A methionine, with its flexible, sulfur-bearing side chain, sits on a helix in the middle of the site considered here. It belongs to our target, a bacterial RCK N-terminal domain-containing protein, and its partner is a 73-residue minibinder.

Target sequence: MKVVILGCGRSGASLALQLAAMNHQVTVIEKSPESLRRLGKTYPCRIVLGNGLDLDTLEKADIKDCNAFFAMTRGDNTNLMAAQIVQRNFRVERVAVKVADPLRAEAYRKLGLFTINAAALLAGMCRDWLLGEEFKPIDHYNVDGVEVEL

Starting binder: MNLTVDNLRKIIKKHSPDSDEDEFDLYVKALKSFGYIDENNKFLEEEMVKLLAFLMAKDEKSYEAILEDIKKY

Structure prediction before any mutation:
């Protein structure tokens, strides 16, 4: 598959390396060249330096021809904006969004956007591990979130 | 619709006074580049106005208030 990943933080880099090892065609969009170190010295994927909200950057990443897009920066708003642009302008079939705020994750899930709340998933899995419960489908954890004050 | 960037900025500030204006300007720049805002700073599609309002609102109550004020345009 052709995959575009926005953001080369720990989760974005890990996904890129895993998919590239499975022989998928991976492109990583990242603003900060220093973040690319997470991919190692020789990248198994294509790199586009730029802002994921910039038309030129998305075109350099061949967004029109990709099968899946992942918005995985630290910024929920950037991720949501990029995901909507990619889905609406380029009609990418599979779009996933990392969203840290559980209220935003829930709101966009109701609008049909596949969201992943990493904190809620981690907390829910730790709780189930403590209680001896089997791990559940991701949608169970995504809606199980408890509001945390910032 | 007849809503401008300045109209929306004012409505957002009214209902979410702590909103980040630099963040708003960043999203406006993106929406312009993708053709959702014209050369007269008018929004061309209601769905992108709703997206921007959602991203800038501090909570659901503020978001609904912003959407209500948008109807005046």

Every structure and every effect on binding below is a computer prediction, with nothing measured.

At the start, the binder's helices 2 and 3 meet over that methionine, target M81. Each mutant carries substitutions in the binder and is built from, and compared with, the current lead: the best design so far.

## Mutant 1: E23→Q and S33→M

Problem: What happens when helix 2 receives E23→Q and S33→M?

Solution: The mutant is predicted to bind worse. Binder E23 hydrogen-bonds to target N77, while S33 only grazes target L53 and L55. Glutamine removes a charge and methionine adds bulk, but the mutant's placement is uncertain, and neither substitution can be singled out.

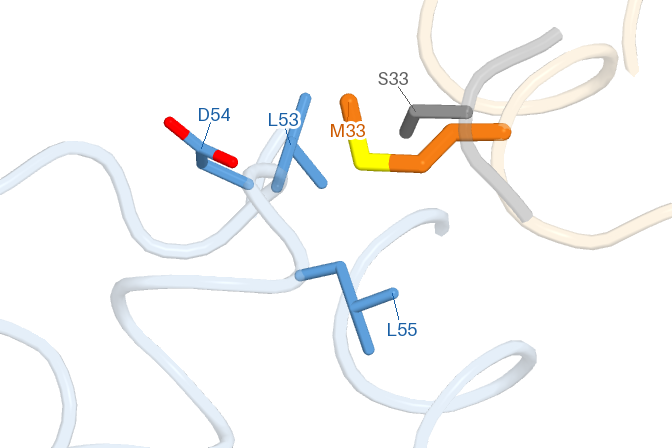
S33→M with target L53, D54 and L55, showing the old side chain in gray, the new in orange and target residues in blue. Throughout, dashed lines are the polar contacts of just the one model drawn; the text follows the consensus of the predictions, so the two can differ.

## Mutant 2: Y36→A and E45→D

Problem: How do the loop substitutions Y36→A and E45→D fare?

Solution: Together they give worse predicted binding. In the lead, Y36 rests against target N89 and E45 forms a salt bridge with target R88. Shorter side chains may not reach those partners, though there is no reliable structure to check.

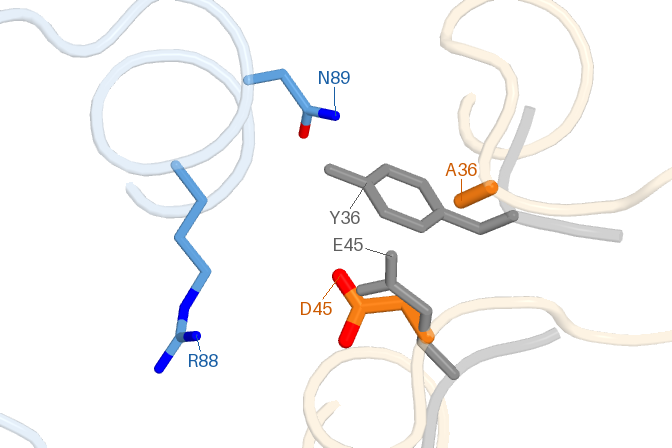
Y36→A and E45→D beside target R88 and N89.

## Mutant 3: F34→L

Problem: What does F34→L do on helix 2?

Solution: The leucine version is predicted to bind worse. Binder F34 nestles among target L53, L55, L58, I85, N89 and F90. Leucine probably fills this largely hydrophobic pocket less completely, but the mutant cannot be positioned with confidence.

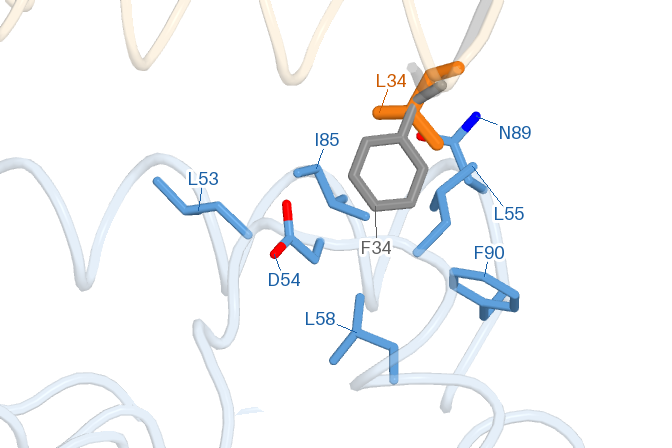
F34→L with target residues including L55, I85 and F90.

## Mutant 4: Y27→F

Problem: Y27→F removes a hydroxyl from helix 2. What follows?

Solution: This mutant is predicted to bind better and becomes the current lead. The ring keeps its contacts with target L53 and M81 and adds N77 and T78. Nearby, binder E23 now packs against target N77, and binder L26 against target L53. Without a polar tip to accommodate, the ring may let the helix settle closer.

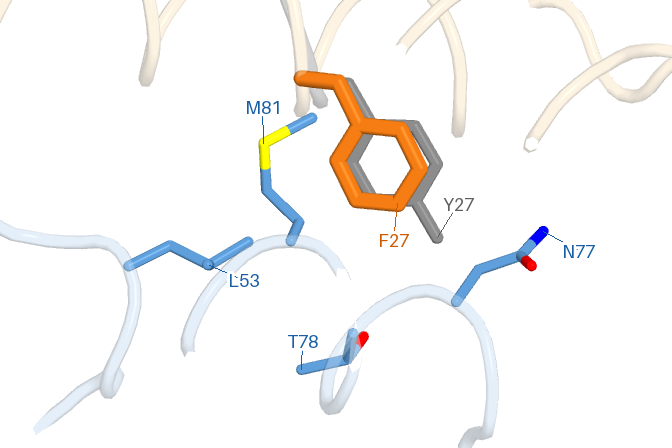
Y27→F among target L53, N77, T78 and M81.

## Mutant 5: F27→W and E45→D

Problem: What about a larger ring, F27→W, with a shorter acid, E45→D?

Solution: Predicted binding is worse. Tryptophan touches the same target residues as phenylalanine, and aspartate keeps the salt bridge to target R88. Binder M48 gains target Q84, but the packing just acquired by E23 and L26 disappears, as does the backbone hydrogen bond from binder L55 to target N77. The larger ring may nudge its neighbors away, although its effect is not isolated.

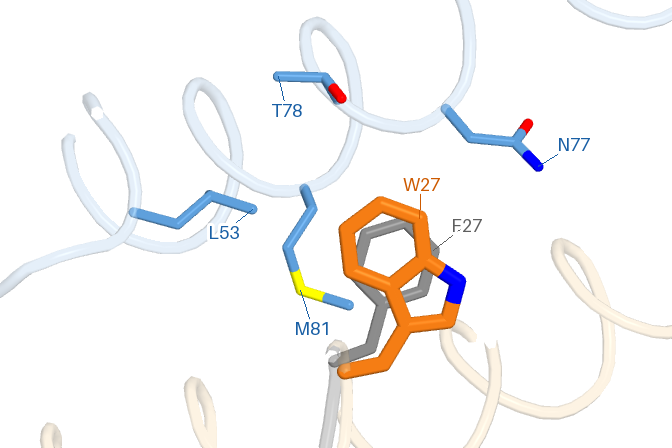
F27→W among target L53, N77, T78 and M81.

## Mutant 6: E23→H and L26→W

Problem: How does helix 2 respond to E23→H and L26→W?

Solution: The result is predicted to bind far worse. The lead uses E23 to hydrogen-bond with target N77 and L26 to touch target L53. Two new rings could crowd this stretch, but the modelled complex is too uncertain to say.

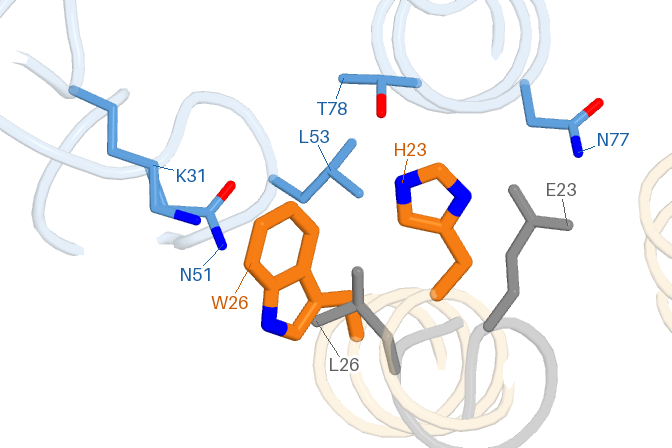
E23→H and L26→W near target K31, N51, L53, N77 and T78.

## Mutant 7: E23→R and L31→F

Problem: What comes of pairing E23→R with L31→F on the same helix?

Solution: Predicted binding falls sharply, and no dependable arrangement emerges. Arginine reverses the charge facing target N77, while phenylalanine enlarges a side chain that lies against target M81. Either could be responsible.

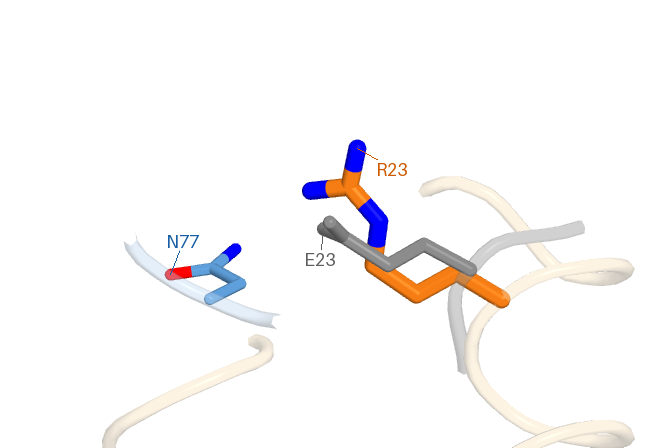
E23→R beside target N77.

## Mutant 8: A57→E

Problem: What is the effect of A57→E, in a binder loop?

Solution: The mutant is predicted to bind worse. Alanine just brushes target R104, and glutamate, despite its complementary charge, finds no lasting partner on the target. The contacts do not explain the decline.

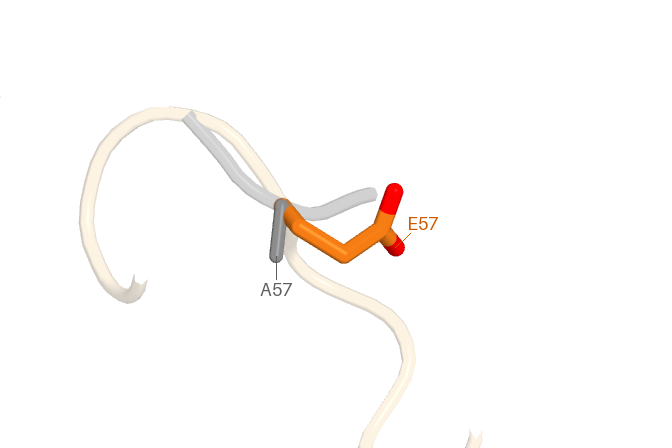
A57→E, with no target residue close enough to draw.

## Mutant 9: F54→M and L55→M

Problem: How do two methionines, F54→M and L55→M, perform on helix 3?

Solution: They leave the design with worse predicted binding. Binder M54 still touches target A107 and Y108, adds L111, and swaps packing against R104 for a backbone hydrogen bond; binder A57 also bonds to that arginine. However, position 55 loses target L80 and its own bond to R104, and binder F27 loses target T78. The new contacts apparently do not repay these losses.

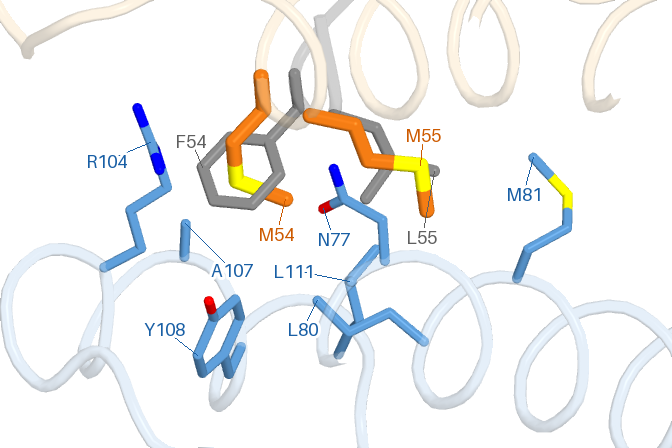
F54→M and L55→M with target residues including L80, R104 and Y108.

## Mutant 10: F34→L and L55→A

Problem: Where do F34→L and L55→A take the design?

Solution: It is predicted to bind far worse, with no trustworthy placement. Binder L55 normally lies against target N77, L80 and M81, a surface alanine is probably too small to cover. F34→L is already unfavorable alone in the starting design, so both may contribute.

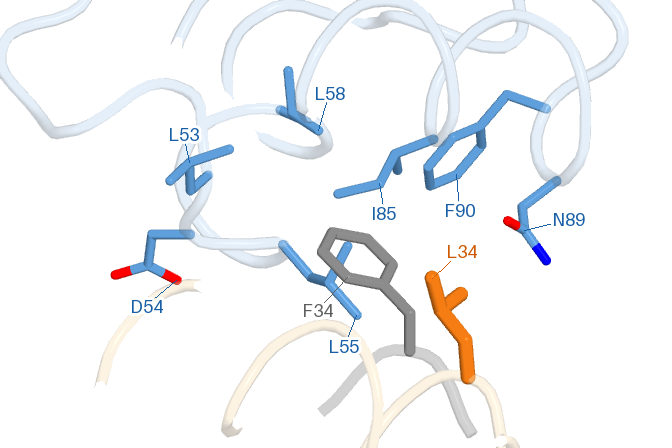
F34→L near target residues including L55, L58, I85 and F90.

## Mutant 11: L51→F

Problem: What does L51→F do on helix 3?

Solution: Predicted binding is better, making this the current lead. Leucine touches target M81, Q84 and Y108. Phenylalanine gives up Y108 but reaches target L80, L111 and L113, while binder M48 gains target Q84. The broader ring seems to cover a hydrophobic patch that leucine cannot span.

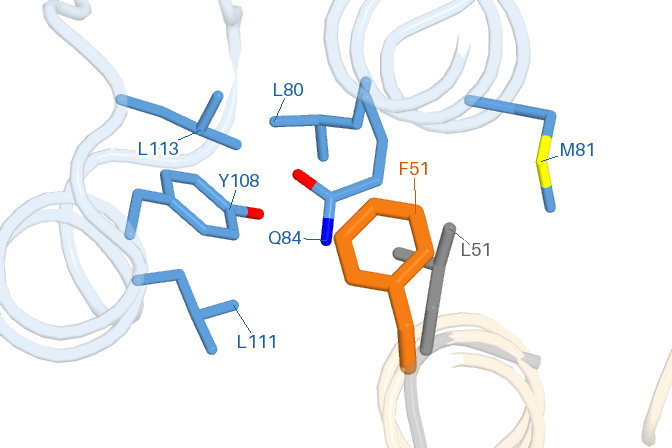
L51→F among target L80, M81, Q84, Y108, L111 and L113.

## Mutant 12: L26→E and S33→Q

Problem: How do L26→E and S33→Q fare on helix 2?

Solution: The pair is predicted to bind better, and both join the current lead. Binder E26 retains contact with target L53 and adds a hydrogen bond to N51. Where serine hardly reaches target L55, Q33 leans on it and hydrogen-bonds to its backbone and to target D54. Both side chains offer a carbon stem for packing and a polar tip for bonding, which may explain their joint benefit.

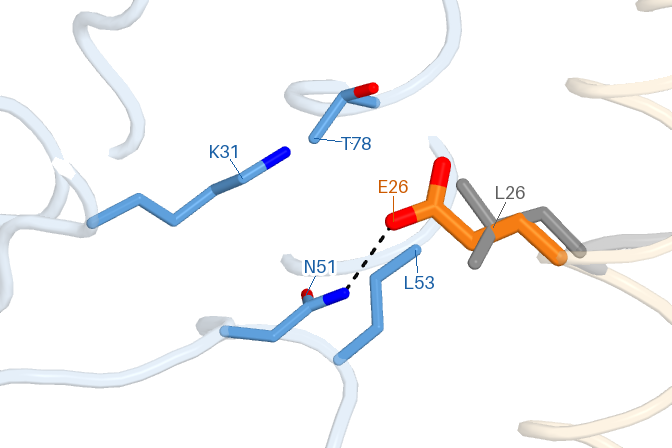
L26→E near target K31, N51, L53 and T78.

## Mutant 13: F27→Y

Problem: In this new setting, what happens with F27→Y?

Solution: With the hydroxyl restored, the design is predicted to bind worse. The ring loses target T78, and packing also lapses between binder E23 and target N77 and between binder F54 and target L111. This mirrors mutant 4 and suggests the spot prefers a nonpolar ring tip.

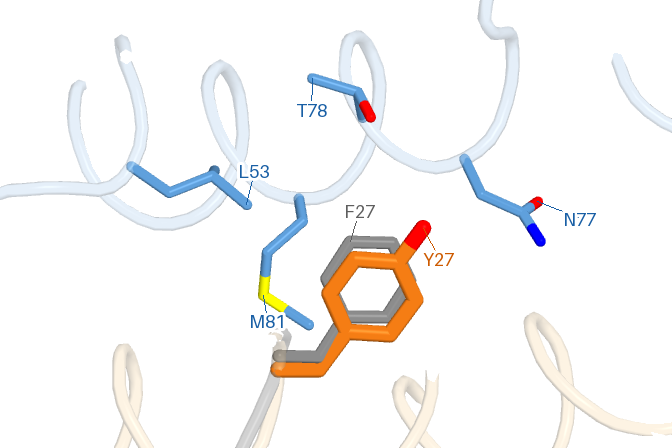
F27→Y among target L53, N77, T78 and M81.

## Mutant 14: F34→H

Problem: What does a polar ring, F34→H, change?

Solution: Predicted binding is about the same, so the lead keeps F34. Histidine still touches target L55, I85 and F90, and it hydrogen-bonds to target N89 and the L53 backbone. It loses target L58, while binder M48 loses target R88. The added bonds plausibly offset the reduced packing.

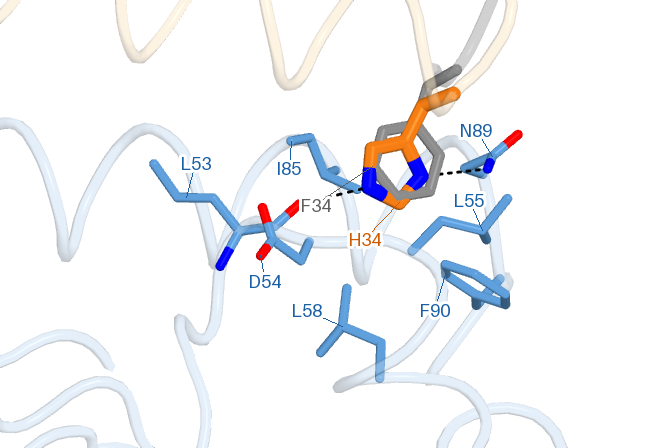
F34→H with target residues including L53, L55, N89 and F90.

## Mutant 15: L55→F

Problem: How does helix 3 respond to L55→F?

Solution: This mutant is predicted to bind far worse. Phenylalanine keeps leucine's contacts with target N77, L80 and M81, but binder M48 loses target Q84 and binder F51 loses target L113. Extra bulk may shift the helix, though these changes hardly explain so large a drop.

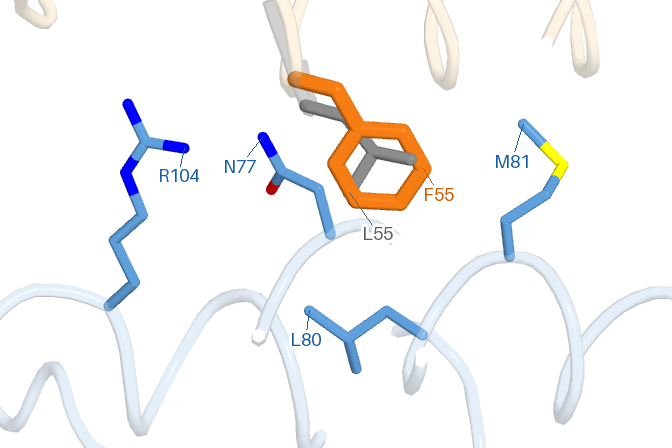
L55→F beside target N77, L80, M81 and R104.

## Mutant 16: Q33→Y

Problem: What about exchanging an amide for a ring with Q33→Y?

Solution: Worse binding is predicted. Tyrosine stays against target L55 but forms neither of glutamine's hydrogen bonds, to target D54 and the L55 backbone. That suggests those bonds matter in their own right.

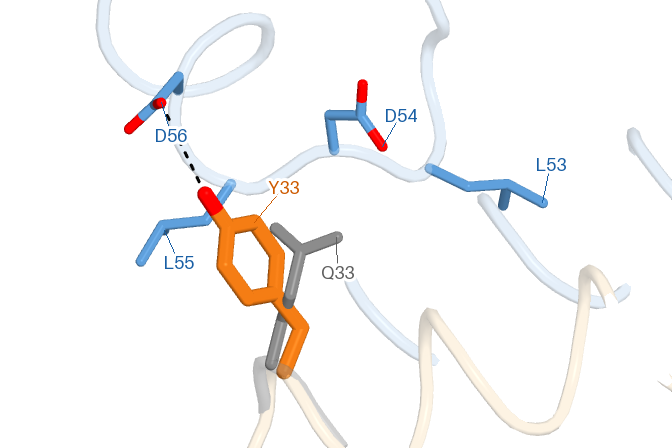
Q33→Y beside target L53, D54, L55 and D56.

## Mutant 17: L55→N

Problem: What follows from L55→N, a polar substitution of similar size?

Solution: The asparagine version is predicted to bind far worse. It keeps target N77 and adds hydrogen bonds to target R104 and Y108, but loses L80 and M81. Binder F51 also trades target L111 and L113 for Y108. Here, polar contacts seem a poor replacement for hydrophobic packing.

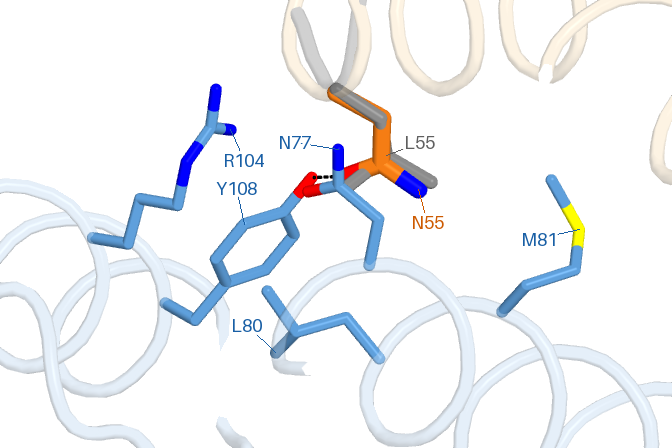
L55→N beside target N77, L80, M81, R104 and Y108.

## What this target wants

The best design overall is mutant 12, which carries L26→E, Y27→F, S33→Q and L51→F and is predicted to bind far better than the start.

Final binder: MNLTVDNLRKIIKKHSPDSDEDEFDEFVKALKQFGYIDENNKFLEEEMVKFLAFLMAKDEKSYEAILEDIKKY

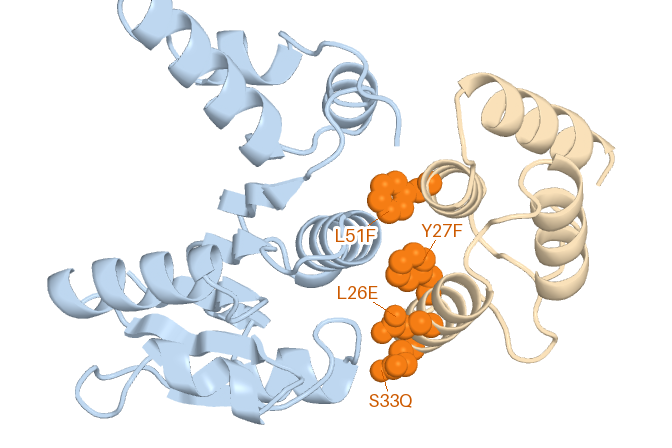
The final complex, with the target pale blue, the binder pale orange and side chains that differ from the start as orange spheres.

The predictions favor a hydrophobic center around target M81, built from phenylalanines at binder positions 27 and 51 and leucine at 55. Binder F54 extends this surface toward target A107 and Y108. Position 34 appears to need a ring beside target I85 and F90: phenylalanine and histidine do about equally well, while leucine falls short.

Around that center, they favor polar side chains that reach a partner. Binder E23, E26, Q33 and E45 meet target N77, N51, D54 and R88 respectively, and binder Y36 bonds to target R88 and N89. Of these, only Q33 is tested alone, so the case for the others is less direct.

The predictions argue against tyrosine at binder positions 27 and 33, glutamate at 57 and, especially, a bulky ring or polar amide at 55. Extra hydrogen bonds appear to help when they leave the hydrophobic center intact.